Student: The target is the IclR family transcriptional regulator C-terminal domain-containing protein from Rhodococcus opacus.

Target sequence: MVQIERMDSHQAVRTFIKVGSTWQLPHTSGGMAIMARLPDDEVDRILSNPIQQLTPQTDTDPESIRMKIEEIRRVGYAVNVNQNRMGVCAVGAAVLGEGGCPVGGIGISMPETRFDEHRVPWWGKQVSDTAANVSSLL

Starting minibinder: MIKVDKATIDGNTVKLTISNDDGDTVEHELALGDADTEFRVEDVKELSDDDDGDLVYRLEFTPPDSDDPFTLTIEFRARR

Computed backbone of the complex, before any changes:
């Protein structure tokens, strides 16, 4: 499986809807973390496009996604369960460039059988700290 | 631009050396699991989207008791 996320502030948003792409920002934890760092009007524009249902559990409801974005803004990391492929769970954080603009994402994915909800804050800290260190170089 | 200069694994901890275009570097450690689980770095690959030249690093780590690797993806903007 290829997990390529296209991540400049302007380019990542536009490329997200690229024809033939199998991935949209909400489908990955890195993508959700990026959306959480975007202004609300950018988030609204992204969510005005229908979200492709890649699995039975894919969240395609814009209001549900906005609620998740508010949580990600509060805790600093995103959690995706079965959103792009059944049996895959991930935790992700945004890499920020100049002006706090998201320019990329960092994610750890794992099989659902290894996903322990009690460890999520620990995974969240791992990816958040990594993203912060990468961001410090920008 | 960000570049992963080196990725090594010691037990369950990945050590990354990451740099920018100005020569500034940072070392970062990331734990992948329980302390007594050993991992190997099977592949460090720079991936790019042919259309835009985006640079994506993917690191895969396989615990010895599993076929399912952990995937660390570092992705940032590449310029054409």
């Amino acid at each position: 499986m290829v997990q390529i996320e296209r991540m400049d502030s302007h380019q990542a948003v536009r490329t997200f809807i690229k024809v033939g792409s199998t991935w949209q920002l909400p489908h990955t934890s890195g993508g959700m973390a990026i959306m959480a760092r975007l202004p609300d009007d950018e988030v609204d524009r992204i969510l005005s496009n229908p979200i492709q249902q890649l699995t039975p559990q894919t969240d395609t409801d814009p209001e549900s996604i906005r609620m998740k974005i508010e949580e990600i803004r509060r805790v600093g990391y995103a959690v995706n369960v079965n959103q792009n492929r059944m049996g895959v769970c991930a935790v992700g954080a945004a890499v920020l460039g100049e002006g706090g603009c998201p320019v990329g994402g960092i994610g750890i994915s794992m099989p659902e059988t290894r996903f322990d909800e009690h460890r999520v804050p620990w995974w969240g800290k791992q990816v958040s700290d990594t993203a912060a260190n990468v961001s410090s170089l920008l | 631009m960000i570049k992963v200069d080196k990725a090594t694994i010691d037990g369950n901890t990945v050590k990354l050396t990451i740099s920018n275009d100005d020569g500034d570097t940072v070392e970062h450690e990331l734990a992948l699991g329980d302390a007594d689980t050993e991992f190997r770095v099977e592949d460090v690959k720079e991936l790019s989207d042919d259309d835009d030249g985006d640079l994506v690093y993917r690191l895969e780590f396989t615990p010895p008791d599993s076929d399912d690797p952990f995937t660390l993806t570092i992705e940032f903007r590449a310029r054409r």

Tutor: All structures and binding effects here are computed, not measured, and may be mistaken.

Student: Should I prioritize L32K when choosing which binders to make?

Tutor: No, predicted binding falls sharply. The binder's Leu32 sits in a loop and only grazes target Trp123, yet with lysine the binder has no reliable placement. That light contact doesn't explain so large a loss, though a charge may be poorly tolerated here.

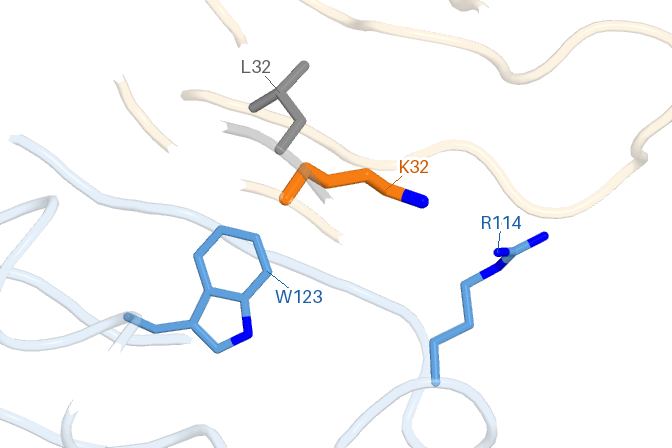
L32K near target Arg114 and Trp123, with the old side chain gray, the new one orange and target residues blue. In every panel, a dashed line is a polar contact in that particular model; the discussion ignores those that don't recur across predictions.

Student: Where does the L32S mutant stand relative to the baseline?

Tutor: Behind it in predicted binding, again with an uncertain pose. Both serine and lysine do worse than leucine beside target Trp123, suggesting a preference for a hydrophobic side chain. The starting design remains the baseline.

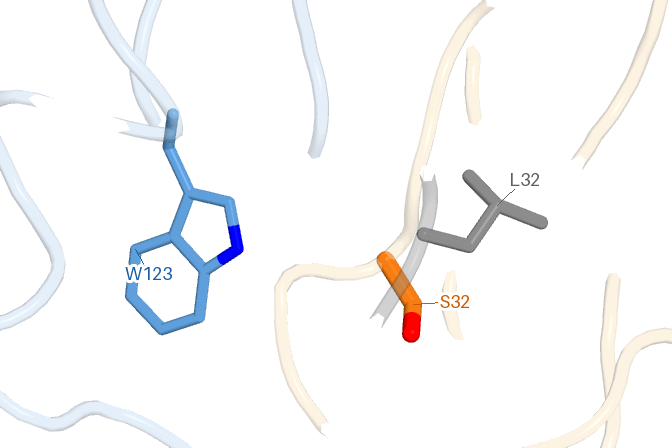
L32S beside target Trp123.

Student: Up, down, or flat: binding after T25N with I74H?

Tutor: Far down, as predicted. On the binder's third strand Thr25 brushes target Leu137, and on its sixth Ile74 rests against target Ile106. The mutant cannot be placed with confidence. Polar histidine may suit that hydrophobic contact poorly, but either change could be responsible.

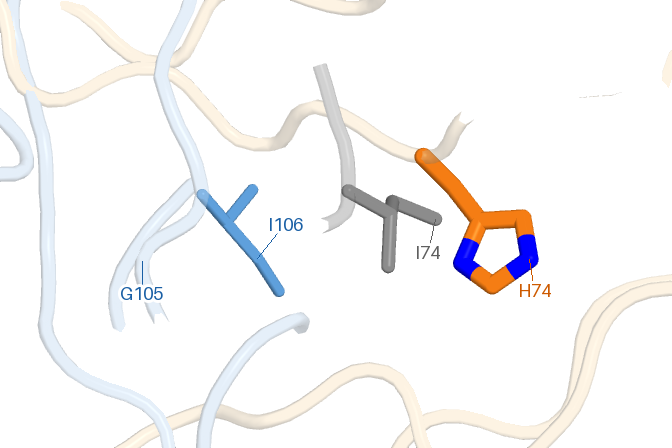
I74H near target Gly105 and Ile106, with the mutant laid onto the earlier design's pose.

Student: Tell me what S19W with D51E does to affinity.

Tutor: The pair greatly lowers predicted affinity and leaves no dependable pose. Binder Ser19, on the second strand, scarcely reaches target Leu137, and binder Asp51, in a loop, has no lasting partner. These contacts don't explain the loss or single out either change.

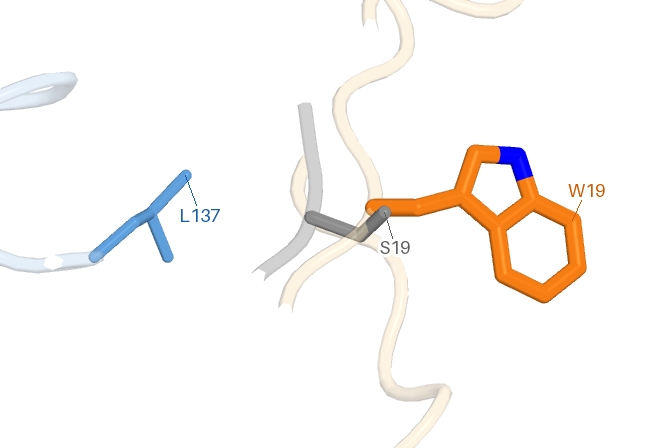
S19W beside target Leu137.

Student: In the model, do I18F and D34P together tighten or loosen the complex?

Tutor: They tighten the modelled complex, and both enter the baseline. On the binder's second strand, Ile18 lies against target Leu137, whereas Phe18 meets Thr130 and Val134 of the same helix. In the binder's loop, Pro34 packs against target Arg119, replacing the salt bridge from Asp34. The binder shifts, its Phe76 reaching target Val95 and its Asn20 losing packing against target Leu137. Better helix packing or a stiffer loop could help, but the changes aren't separated here.

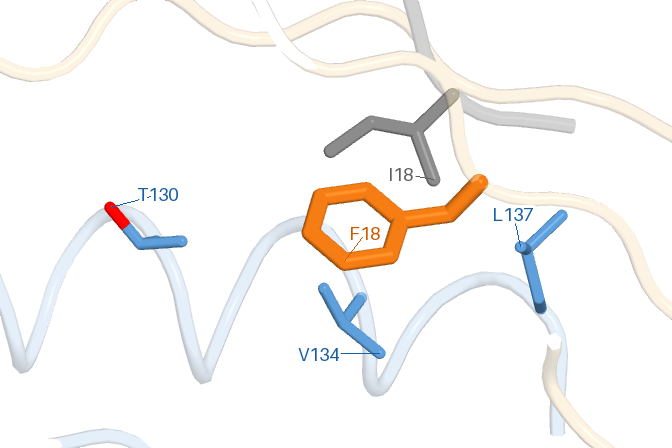
I18F with target Thr130, Val134 and Leu137.

Student: Should I prioritize the mutant with L16V and L72Y?

Tutor: No, expected binding falls. Binder Leu16, on the second strand, grazes target Thr130, while valine holds no contact. On the sixth strand, Leu72 skims target residues 106 to 108, while tyrosine leans on target Met110 and Arg114. The binder moves: its Arg77 gains target Trp23, but its Ile74 leaves target Ile106 and its Leu32 backbone loses a hydrogen bond to target Trp123. Those losses may outweigh the gains.

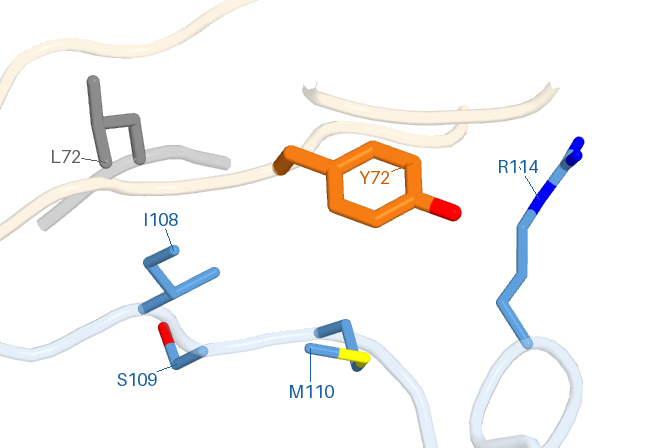
L72Y near target Ile108, Ser109, Met110 and Arg114, with the old binder laid onto the new pose.

Student: Where does F18V stand against the baseline?

Tutor: About level in predicted binding, so Phe18 stays. Valine keeps target Val134 and trades Thr130 for Leu137. As the pose adjusts, binder Leu32 meets target Ile108 and binder Pro34 leaves target Arg119. An aromatic ring apparently isn't essential at this position.

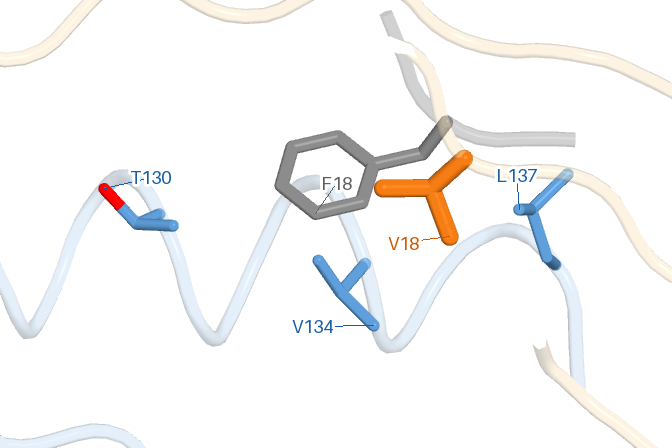
F18V with target Thr130, Val134 and Leu137.

Student: Is binding up, down, or flat after H28L?

Tutor: Steeply down in the prediction. His28, on the binder's third strand, lies against target Asp129, Thr130 and Asn133 and hydrogen-bonds to the latter two. Leucine keeps only the packing against Thr130, and the shifted binder also loses contacts at Phe18, Leu32 and Phe70. Histidine probably anchors this polar stretch of helix through bonds that leucine's side chain cannot form.

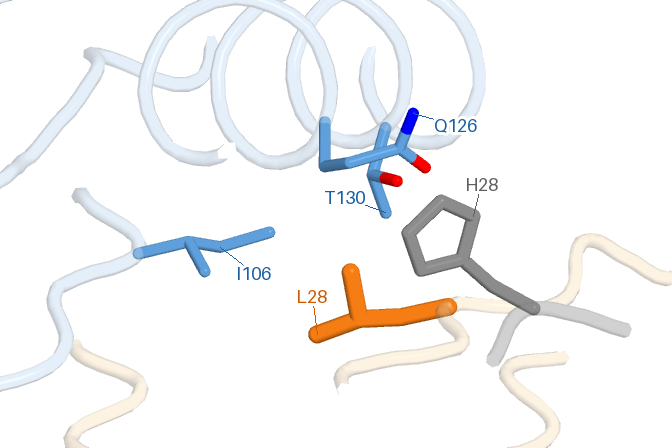
H28L near target Ile106, Gln126 and Thr130, with the old binder laid onto the new pose.

Student: Tell me what F76M does to affinity.

Tutor: It leaves predicted affinity about the same. Phe76, on the binder's sixth strand, contacts target Val95 and Val134, while methionine keeps only Val95. A flexible hydrophobic side chain seems sufficient, though the baseline keeps phenylalanine.

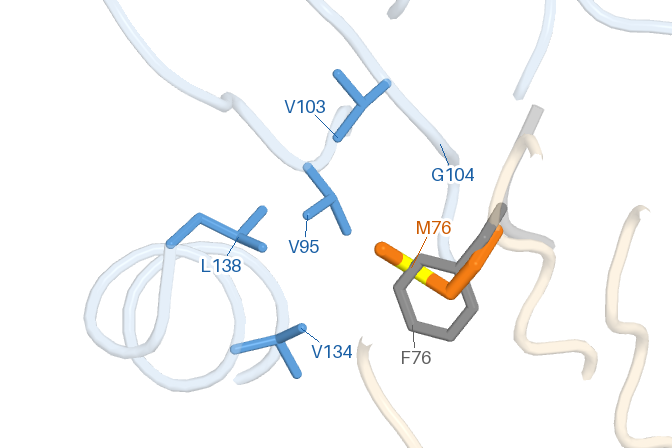
F76M among target Val95, Val103, Val134 and Leu138.

Student: Does N20E tighten or loosen the modelled complex?

Tutor: It loosens it considerably in the model. Asn20, on the binder's second strand, hydrogen-bonds to the backbone of target Leu137, while glutamate merely brushes Leu137 and Leu138. The binder shifts, gaining target Trp23 through Arg77 but losing loop contacts with target Trp123 and Arg119. Glutamate lacks asparagine's hydrogen-bond donor, and its charge probably suits the exposed carbonyls at a helix end poorly.

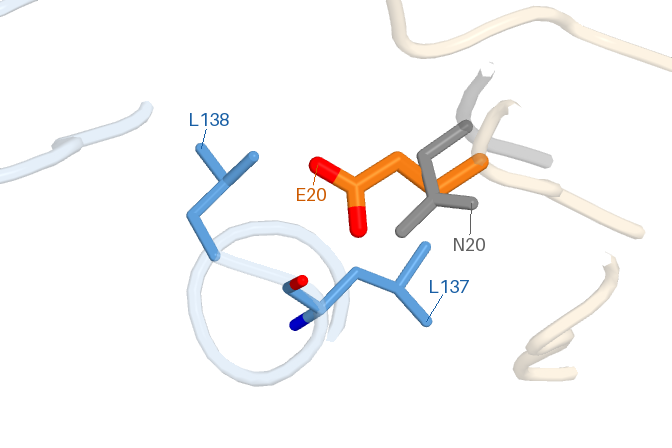
N20E beside target Leu137 and Leu138.

Student: Should I prioritize K45I?

Tutor: There's no particular reason, since computed binding hardly moves. Lys45, on the binder's fourth strand, makes a backbone hydrogen bond to target Arg6, while isoleucine has no persistent contact. That bond appears dispensable, and the baseline is unchanged.

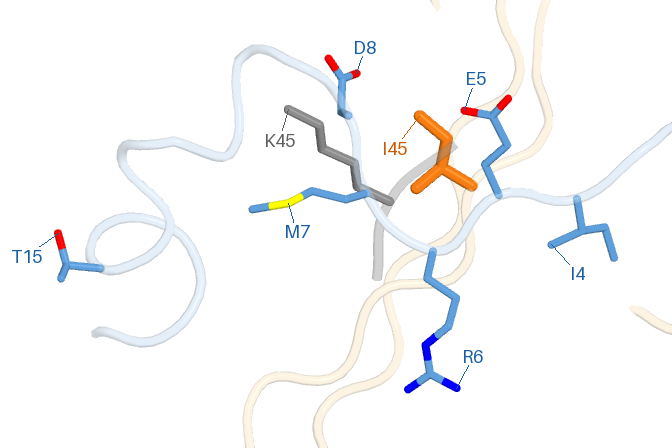
K45I near target residues including Arg6 and Thr15.

Student: Where does F70V stand relative to the baseline?

Tutor: Ahead in predicted binding, so it is carried forward. Phe70, on the binder's sixth strand, presses against target Met110, Pro111 and Arg114, a region valine only skims. The binder resettles: its Asn20 packs against target Leu137, its Arg77 meets target Val103, and its Asp52 forms a salt bridge with target Lys18. Loop contacts with target Trp123 and Arg119 are lost. Removing bulk may let the binder fit better elsewhere.

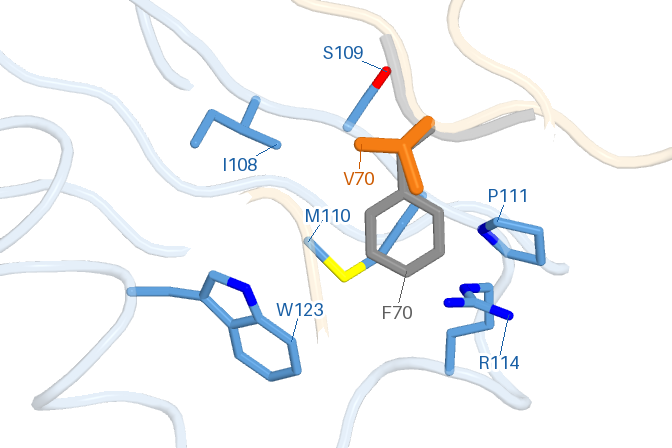
F70V near target Ile108, Met110, Pro111 and Arg114.

Student: Up, down, or flat after G33E?

Tutor: Predicted binding goes up, making this the new baseline. Gly33, in the binder's loop, hardly reaches target Trp122. Glutamate forms a salt bridge with target Arg114 and lies against Trp123, so both its charge and its length plausibly help. Binder Leu32 regains its backbone bond to target Trp123, and binder Pro34 contacts target Arg119 and Trp122, although the bridge to target Lys18 disappears.

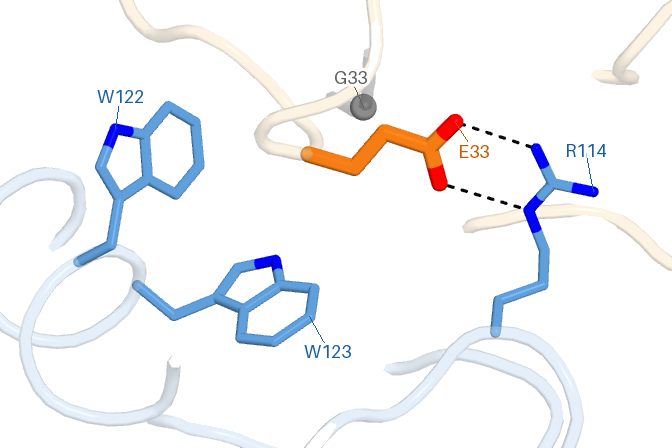
G33E with target Arg114, Trp122 and Trp123.

Student: Tell me what I2L with V26I does to affinity.

Tutor: Expected affinity is essentially unchanged, and neither is kept. On the binder's first strand, Leu2 contacts target Val134, Leu137 and Leu138, just as isoleucine does. On the third, Ile26 keeps valine's partners, target Asn133 and Leu137. The pose shifts, costing binder Asn20 its packing and binder Glu27 its backbone bond to target Asn133, apparently with little consequence.

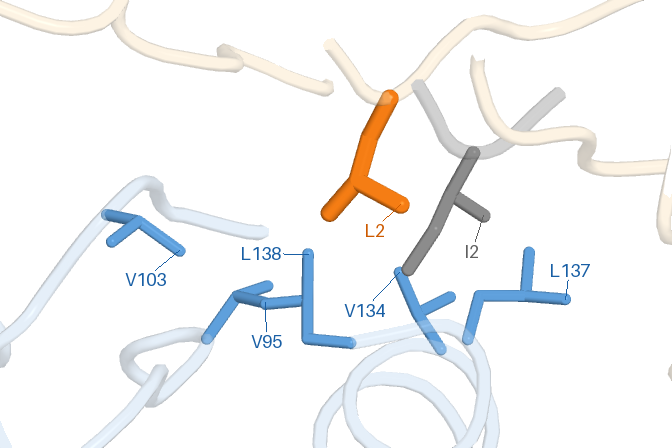
I2L among target Val95, Val103, Val134, Leu137 and Leu138.

Student: Does P63D tighten or loosen the complex?

Tutor: Neither; modelled binding is about the same, so proline stays. Binder Pro63, in a loop, rests against target Arg114. Aspartate forms a salt bridge instead, and binder Phe39 also reaches that arginine. With binder Glu33 and Asp65 already paired to it in the baseline, another acid may add little.

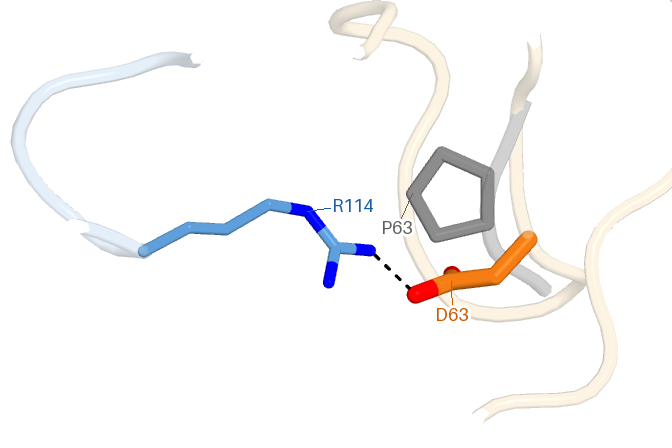
P63D beside target Arg114.

Student: Should I prioritize V26I alone?

Tutor: No particular reason; predicted binding stays level, and valine is kept. Either side chain packs against target Asn133 and Leu137. With isoleucine, Asn133 loses its bond to the binder's Glu27 backbone and its packing with binder His28, so the extra carbon seems to bring no net benefit.

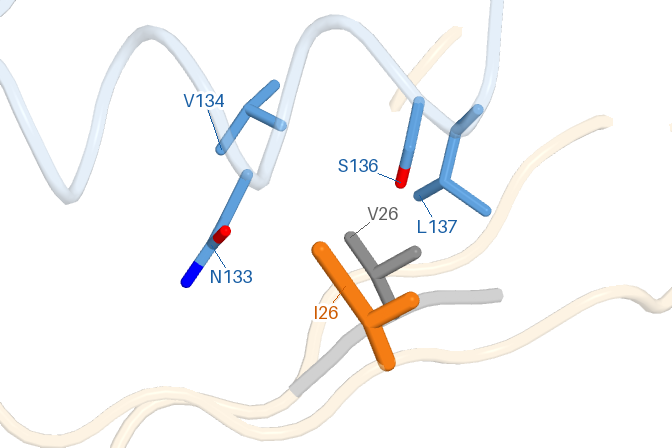
V26I near target Asn133, Val134, Ser136 and Leu137.

Student: Which design comes out best overall?

Tutor: The one carrying I18F, G33E, D34P and F70V. It is predicted to bind far better than the start, with a confidently modelled interface.

Final sequence: MIKVDKATIDGNTVKLTFSNDDGDTVEHELALEPADTEFRVEDVKELSDDDDGDLVYRLEFTPPDSDDPVTLTIEFRARR

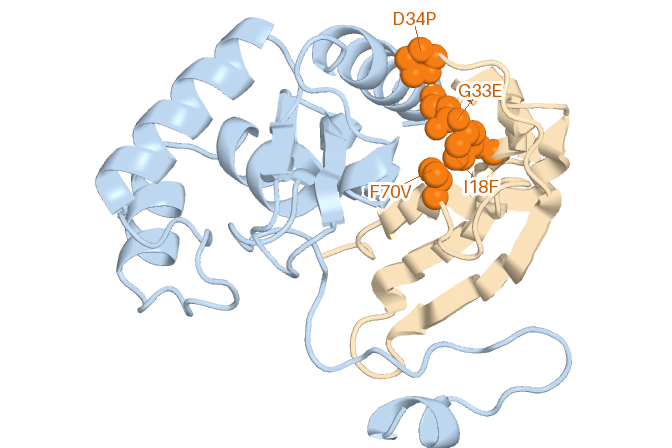
The final complex, with the target pale blue, the binder pale orange and side chains that differ from the start as orange spheres.

Student: What does this target want from a binder?

Tutor: The predictions favor pairing the backbone of binder Thr71, Thr73, Glu75 and Arg77 with the target strand from Ser109 to Val103, with binder Ile74 against target Ile106. Along the target helix around Val134 and Leu137, they favor hydrophobic side chains at binder positions 2, 18, 26 and 76, with some freedom in shape. The hydrogen-bonding side chains of binder His28 and Asn20 look much harder to replace.

Near target Arg114, Arg119 and Trp123, they favor a binder loop with hydrophobic Leu32 and acidic Glu33, plus valine over phenylalanine at position 70. Binder Pro34 fits there too, though its own effect is never isolated.

They argue against lysine or serine at binder position 32, leucine at 28 and glutamate at 20. The pairs T25N with I74H, S19W with D51E, and L16V with L72Y are also disfavored, though the responsible change in each is unknown.